The site on this target, a sigma-70 family RNA polymerase sigma factor from Oscillospiraceae, poses a problem of mixed chemistry. Its helices present aromatic and aliphatic side chains right beside charged ones, so a binder has to cover greasy surface without stranding polar groups that would rather be in water. We start from an 89-residue helical minibinder. All structures and outcomes here are a prediction model's reading of the interface, and none is a laboratory measurement.

Target: MFLLCLDTTPDQERAFFEQLYLKYHRLMYKTASMYVTDQSDIEDVLQDAIERLLVRTPKLMRIPCCALPTYLVYTVRSTAINFKRHQSVIAKHTVFIISGEENTRRQNYEDTPQQILEAKEHLQKIRDIWRNLPDSDQELLYRRYVLEQTDTELADIFHCKPGSIRVKLTRARRRASNLLSRGEE

Starting binder: MSKKSSKKLSEKELFKILGEFLSGVDNPKRLKKLAKKYSPKIVKVMKFKILKIAIMFIDEKNVIKLAKKLGISVKNAKILIKKVKKLKQ

In silico complex, binder last:
């Protein structure tokens, strides 16, 4: 009887996985590092991959020992690619802006409240225009101009045709322009 | 849910934080609370998001003045102005 294929206990599964990880953790780390460079991101990828592998431990126990490294590499690789795809969406709208500053010109972040107060006149005008726009206009303009999302991406979010996004953007800009004109009077 | 870490914040959450900073522009106690509540990376991102919004509404000369007050270089401000103008086309 091949006992390992039919009945395994949680303790047996944990012991198997712990030995597997001890043997191959460096291979897994190396694999993740091929797709992401930040240490924190590598650790996140590995944690996600480990969670996926834990769920599949009974299957891993049935795989020949010579095939285990390949299985681990593919799991980590697919996890890293999915992580990188998710990071690309975030980086397009967040990290790219941060990385656009030179290291020698990096701002003192502790001074940010004072910097905002010194910019008060300009910011009050922007706040007043922004808060008087309908919520849907705020989201549309934010996603288009701050997040740089495409007409196709916006159409999915707003549940309409891509052609309709162009019309919605034109109307949102017109409403904002009207608010700006009233503030100048 | 964690509001202190930028690592896992969604754009919906970042949009809410932006609203908090804009609503508090004339309240130094509120701004100090916000700066302590959020990571320096999030706060820096808010300054850039505010500038991108400003480009939609005010002219380039005033955008550059605002950028300087926010500690954003003129070089980076002009890059953002160019990007937003292309998106309007």

Every replacement is in the binder. Each mutant is built on and compared with the reference, meaning the best design so far.

## Mutant 1: positions 11 and 22

Carrying glutamate 11 to proline and leucine 22 to arginine, the binder is predicted to attach far less firmly. In the reference, Glu11 hydrogen-bonds to target Tyr142 and Leu22 rests on target Trp130. The mutant has no reliable pose. Proline may disturb the first helix, and arginine brings a charge to a hydrophobic contact near target Arg127, so either could be responsible.

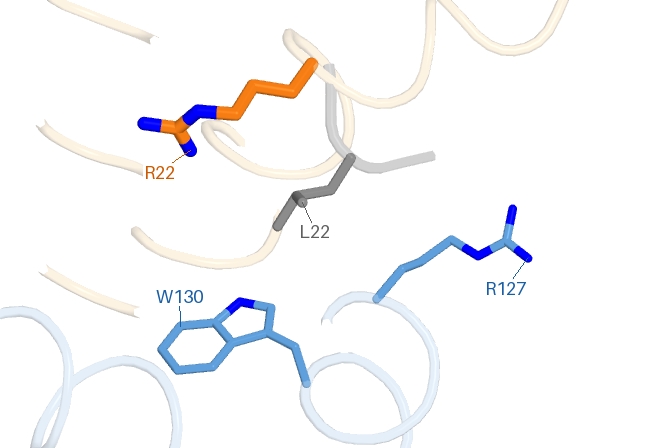
Leucine 22 to arginine, overlaid on the reference pose near target Arg127 and Trp130, with the old side chain gray, the new one orange and target residues blue. Throughout, dashed lines are the polar contacts of just the one model drawn; some don't hold up in repeat predictions, and the text doesn't count them.

## Mutant 2: positions 8 and 31

Lysine 8 to glutamine with leucine 31 to tyrosine is likely a wash. Position 8 has no lasting target contact in either form. Leu31 lies against target Pro113, Ile116 and Leu117, which the tyrosine leaves as the binder shifts. That patch appears dispensable, and the reference stays.

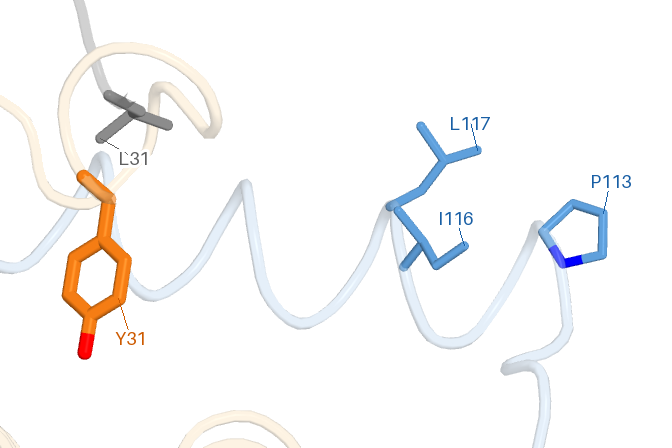
Leucine 31 to tyrosine, with target Pro113, Ile116 and Leu117.

## Mutant 3: positions 25, 28 and 71

With valine 25 to serine, proline 28 to valine and glycine 71 to tyrosine, predicted binding falls far below the reference. No dependable pose emerges. Val25, in a loop, nestles among target Ile116, Leu123, Gln124 and Arg127, Pro28 touches target Leu117, and Gly71 only grazes target Gln115. Serine offers less hydrophobic surface, while losing proline or glycine could alter the backbone.

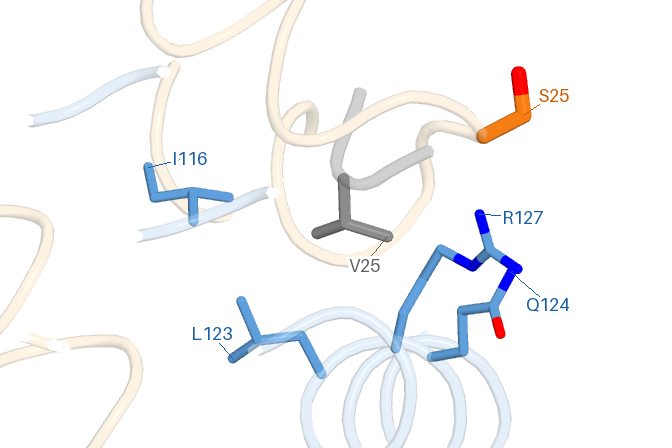
Valine 25 to serine, overlaid on the reference pose with target Ile116, Leu123, Gln124 and Arg127.

## Mutant 4: positions 35, 50 and 56

Our calculations indicate that alanine 35 to valine, isoleucine 50 to alanine and methionine 56 to alanine are together about neutral toward complex formation. Position 35 leaves target Pro113, and position 50 gives up a marginal touch on target Leu123. In the shifted pose, Ala56 keeps methionine's contact with target Tyr145 and trades Leu141 for Arg173. A long side chain seems unnecessary there. The reference is unchanged.

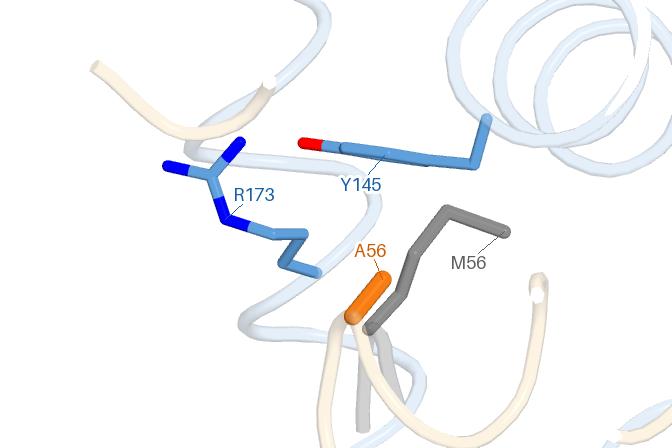
Methionine 56 to alanine near target Tyr145 and Arg173, with the old binder overlaid on the new pose.

## Mutant 5: positions 26 and 52

Introduced together, aspartate 26 to glutamine and lysine 52 to phenylalanine leave predicted affinity severely compromised. Binder Asp26 forms a salt bridge with target Arg127 and a hydrogen bond with Gln124. Binder Lys52 pairs with target Glu148 and hydrogen-bonds to the backbone of Val146. Both charge pairs are removed at once, which plausibly explains why the model cannot settle on a pose.

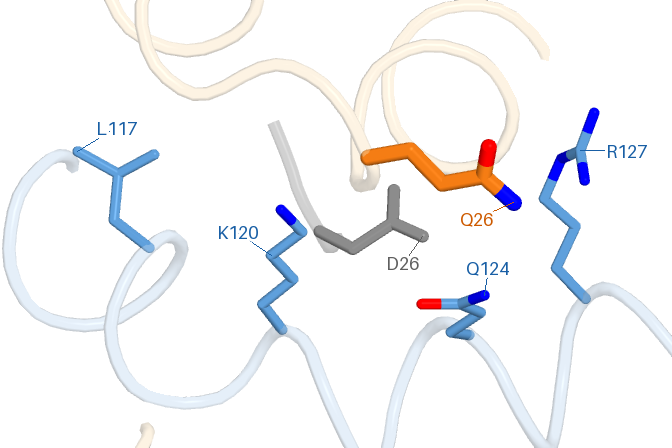
Aspartate 26 to glutamine, with target Leu117, Lys120, Gln124 and Arg127.

## Mutant 6: positions 28 and 53

Carrying proline 28 to asparagine and isoleucine 53 to valine, the binder is expected to hold much more weakly. Its placement becomes uncertain. Ile53, on the third helix, fits against target Trp130 and Val146, and valine is one carbon shorter. That may loosen the packing, but losing Pro28 from the start of the second helix could matter just as much.

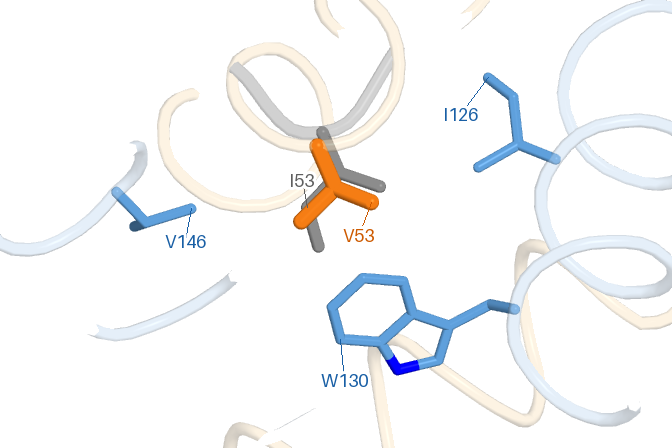
Isoleucine 53 to valine, overlaid on the reference pose with target Ile126, Trp130 and Val146.

## Mutant 7: positions 22 and 53

Leucine 22 to aspartate with isoleucine 53 to asparagine is likely a major setback. Both original side chains cover target Trp130, and no credible pose remains without them. Polar groups are costly to bury, so the indole ring probably needs hydrocarbon neighbors.

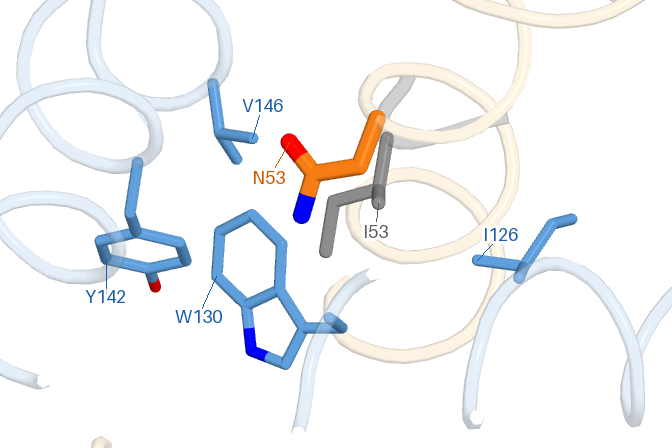
Isoleucine 53 to asparagine, overlaid on the reference pose with target Ile126, Trp130, Tyr142 and Val146.

## Mutant 8: positions 25, 47 and 87

With valine 25 to phenylalanine, lysine 47 to glutamate and leucine 87 to tyrosine, modelled binding badly underperforms the reference. Phe25 keeps only Leu123 and Arg127 on the target. Glu47 loses lysine's hydrogen bond to target Gln115. Tyr87 still lies on target Tyr145 but lacks the backbone hydrogen bond to Arg144. The binder shifts and its Lys83 parts from target Glu148, so the damage is spread too widely to assign.

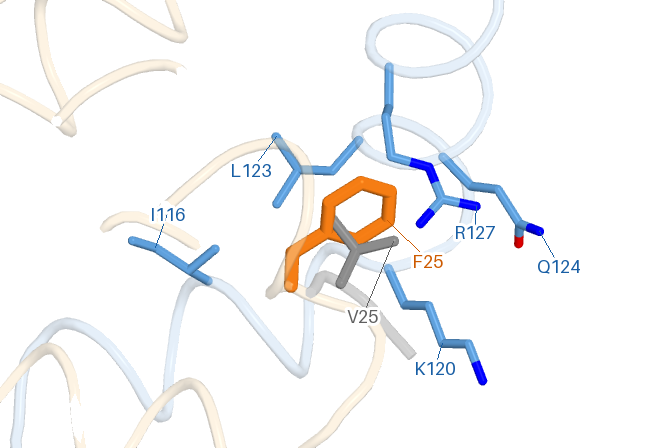
Valine 25 to phenylalanine, with target Ile116, Lys120, Leu123, Gln124 and Arg127.

## Mutant 9: positions 26, 65 and 66

Our calculations indicate that aspartate 26 to glutamine, lysine 65 to proline and leucine 66 to tyrosine strongly disfavor complex formation. Gln26 hydrogen-bonds to target Gln124 and the Lys120 backbone, but cannot form the salt bridge to Arg127. Tyr66 keeps target Leu123 and trades His122 for Ile126. Pro65 stays clear of the target but may bend the fourth helix. Both Gln26 mutants fare poorly, hinting that the charge matters.

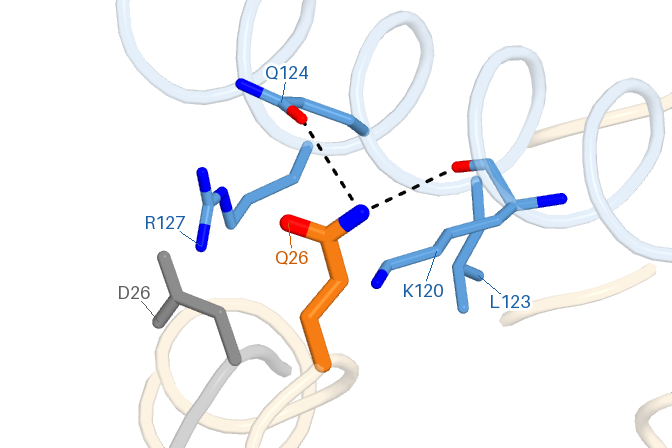
Aspartate 26 to glutamine near target Lys120, Leu123, Gln124 and Arg127, with the old binder overlaid on the new pose.

## Mutant 10: positions 25 and 87

Together, valine 25 to tryptophan and leucine 87 to threonine give a sharply reduced predicted affinity. Trp25 reaches only target Leu123, and neighboring Asp26 loses its hydrogen bond to target Gln124. Thr87 stays against target Arg144 and Tyr145 but gives up the backbone hydrogen bond and the Glu148 contact. Extra bulk at 25 buys no extra packing.

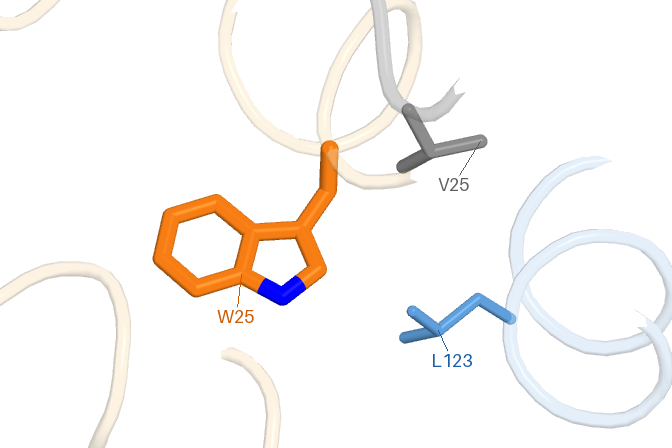
Valine 25 to tryptophan beside target Leu123, with the old binder overlaid on the new pose.

## Mutant 11: positions 45 and 83

Carrying valine 45 to tyrosine and lysine 83 to aspartate, the binder is predicted to attach less firmly. Position 45 moves from target Thr94 and Ile98 to Ile90. Asp83 finds a salt bridge with target Lys92, but sits near target Glu148, the partner of the original lysine. Repulsion between those acids is a plausible cost.

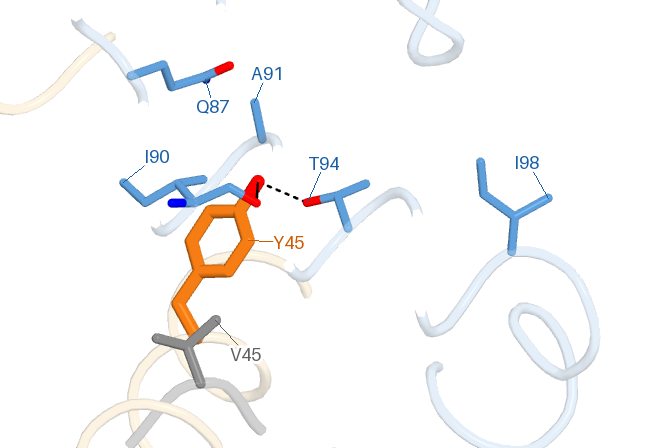
Valine 45 to tyrosine, with target Gln87, Ile90, Ala91, Thr94 and Ile98.

## Mutant 12: positions 15, 25 and 66

The combination of phenylalanine 15 to tryptophan, valine 25 to isoleucine and leucine 66 to alanine is likely a large step backward. Trp15 retains target Trp130, Gln138 and Tyr142. Ile25 loses target Ile116 and Gln124, and Ala66 loses target His122. The shifted binder gains a salt bridge from Lys65 to target Glu118. Thinner packing around target Leu123 may contribute, though the contacts give no clear cause.

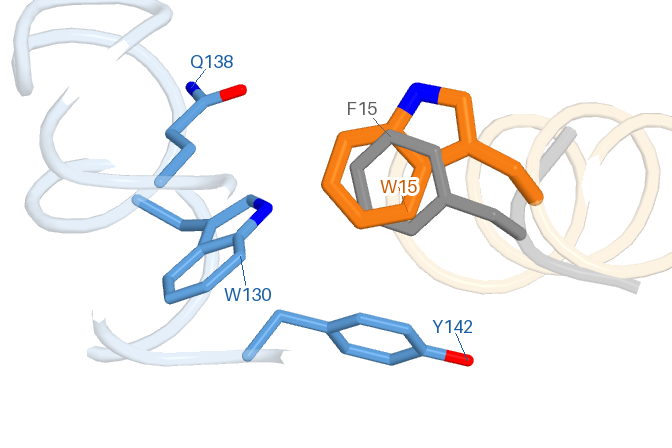
Phenylalanine 15 to tryptophan near target Trp130, Gln138 and Tyr142, with the old binder overlaid on the new pose.

## Mutant 13: positions 22 and 25

With leucine 22 to arginine and valine 25 to histidine, expected binding trails the reference by a wide margin. The model finds no convincing pose. Both replacements put polar groups where aliphatic side chains covered target Trp130 and Leu123, which probably suits neither spot.

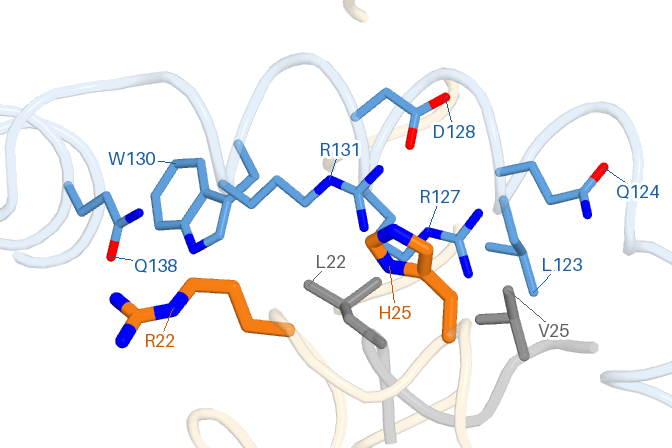
Leucine 22 to arginine and valine 25 to histidine, overlaid on the reference pose with target Leu123, Gln124, Arg127 and Trp130.

## Mutant 14: positions 18, 21 and 49

Our calculations indicate that leucine 18 to methionine, phenylalanine 21 to tyrosine and lysine 49 to glutamate leave complex formation about as favorable as before. Met18 keeps target Tyr142 and adds Trp130, while Tyr21 stays on target Ile116. Glu49, like lysine, hydrogen-bonds to target Tyr142 and lies against Val146, suggesting that the sign of this charge matters little. The starting design remains the reference.

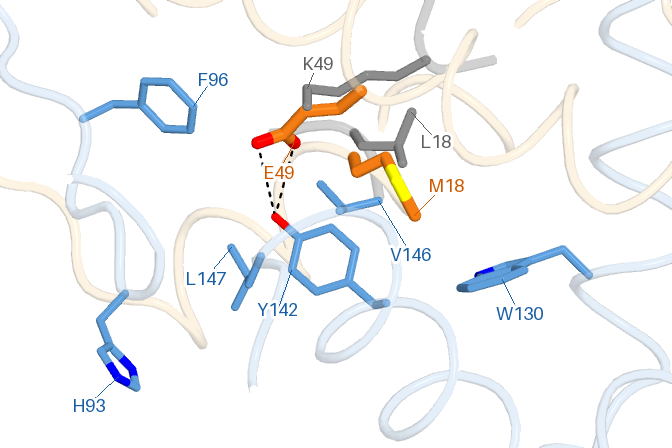
Lysine 49 to glutamate and leucine 18 to methionine, with target Trp130, Tyr142, Val146 and Leu147.

## Mutant 15: positions 11, 18 and 69

Introduced into the binder, glutamate 11 to aspartate, leucine 18 to phenylalanine and lysine 69 to glutamine give an improved predicted affinity. Asp11 keeps target Leu147 but loses the hydrogen bond to Tyr142. Phe18 spans target Tyr142 and Trp130. Where lysine touched only target Ala119, Gln69 also reaches Ile97 and Ile116 and hydrogen-bonds to Asp111.

Aromatic packing and the new hydrogen bond may both help, but the pose shifts and no replacement is isolated. Met18 also reached target Trp130 without an overall gain. All three replacements carry forward as the new reference.

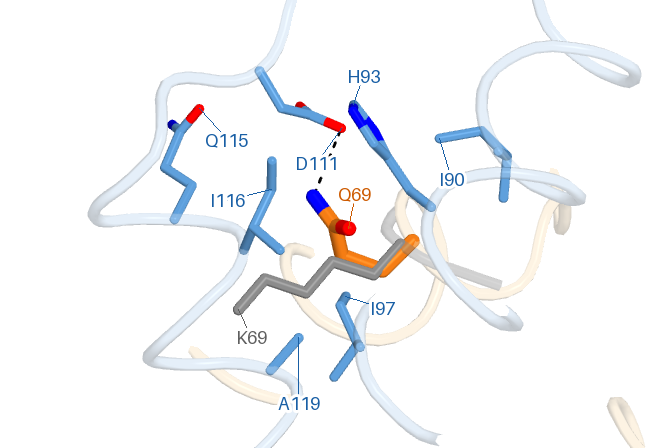
Lysine 69 to glutamine near target Ile97, Asp111, Ile116 and Ala119, with the old binder overlaid on the new pose.

## Mutant 16: positions 23 and 56

Carrying serine 23 to alanine and methionine 56 to leucine, the binder is predicted to attach more firmly. Position 23 just brushes target Arg127 either way. Leu56 keeps target Tyr145 and loses Leu141, while a shift restores the backbone hydrogen bond from binder Leu87 to target Arg144. The replacements' own contacts do not explain the gain, although alanine may steady the first helix. Both join the reference.

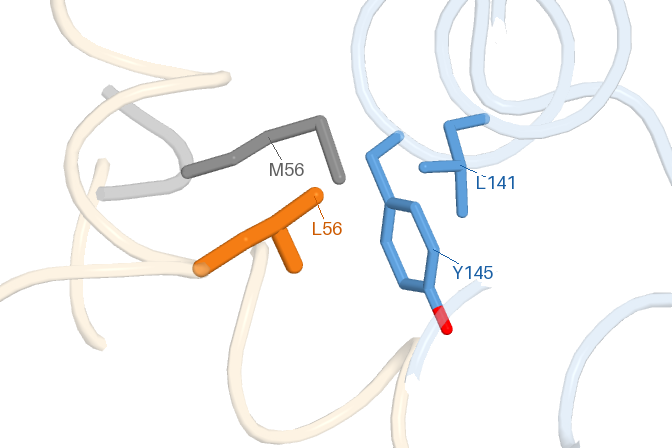
Methionine 56 to leucine, with target Leu141 and Tyr145.

## Mutant 17: positions 47 and 70

Lysine 47 to serine with leucine 70 to phenylalanine likely makes little difference. In the current reference, both original residues lean on target Phe96. Ser47 leaves the interface, and Phe70 meets target Leu123 as the pose shifts. The Phe96 contacts seem replaceable, and neither replacement is kept.

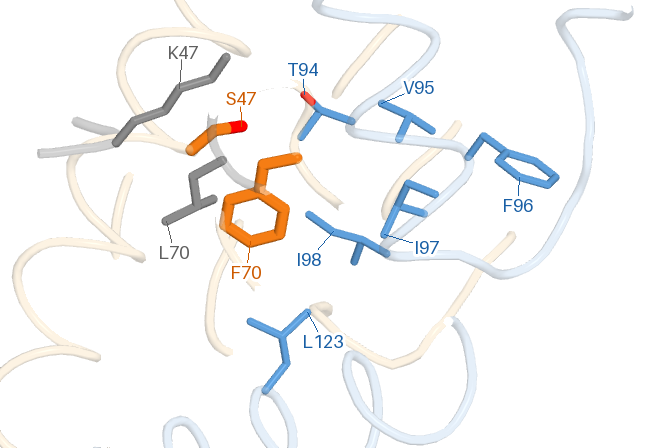
Leucine 70 to phenylalanine and lysine 47 to serine, with target Thr94, Phe96, Ile98 and Leu123.

## What the predictions favor

The best design is mutant 16, carrying Asp11, Phe18, Ala23, Leu56 and Gln69. It has a confidently modelled interface and is predicted to bind better than the start.

Final binder: MSKKSSKKLSDKELFKIFGEFLAGVDNPKRLKKLAKKYSPKIVKVMKFKILKIAILFIDEKNVIKLAKQLGISVKNAKILIKKVKKLKQ

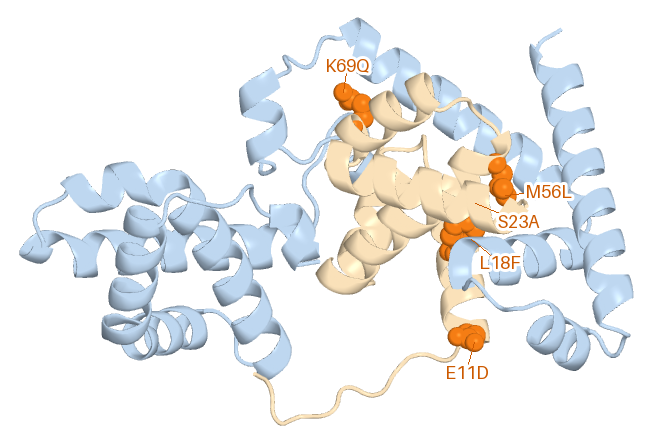
The final complex, with the target pale blue, the binder pale orange and side chains that differ from the start as orange spheres.

Since every mutant combines replacements, the preferences at single positions are inferences. The predictions favor hydrophobic cover over target Trp130 and Tyr142, supplied by binder Phe15, Phe18, Leu22 and Ile53. Binder Val25 and Leu66 cover target Leu123, Phe57 rests on target Ile126 and Ile129, and Leu56 and Leu87 meet target Tyr145.

Around that core, they favor complementary polar groups: an acid at binder position 26 for target Arg127, lysine at 52 for target Glu148, glutamine at 69 for target Asp111, and a hydrogen-bonding side chain at 49 for target Tyr142. Binder positions 8, 21, 31, 35, 50 and 56 look more forgiving.

The changes to avoid are polar side chains at binder positions 22 and 53, an acid at 83 near target Glu148, and new prolines within helices. Binder Val25, Pro28, Leu66 and Leu87 are best left alone, since every mutant that replaces one of them is predicted to bind far more weakly.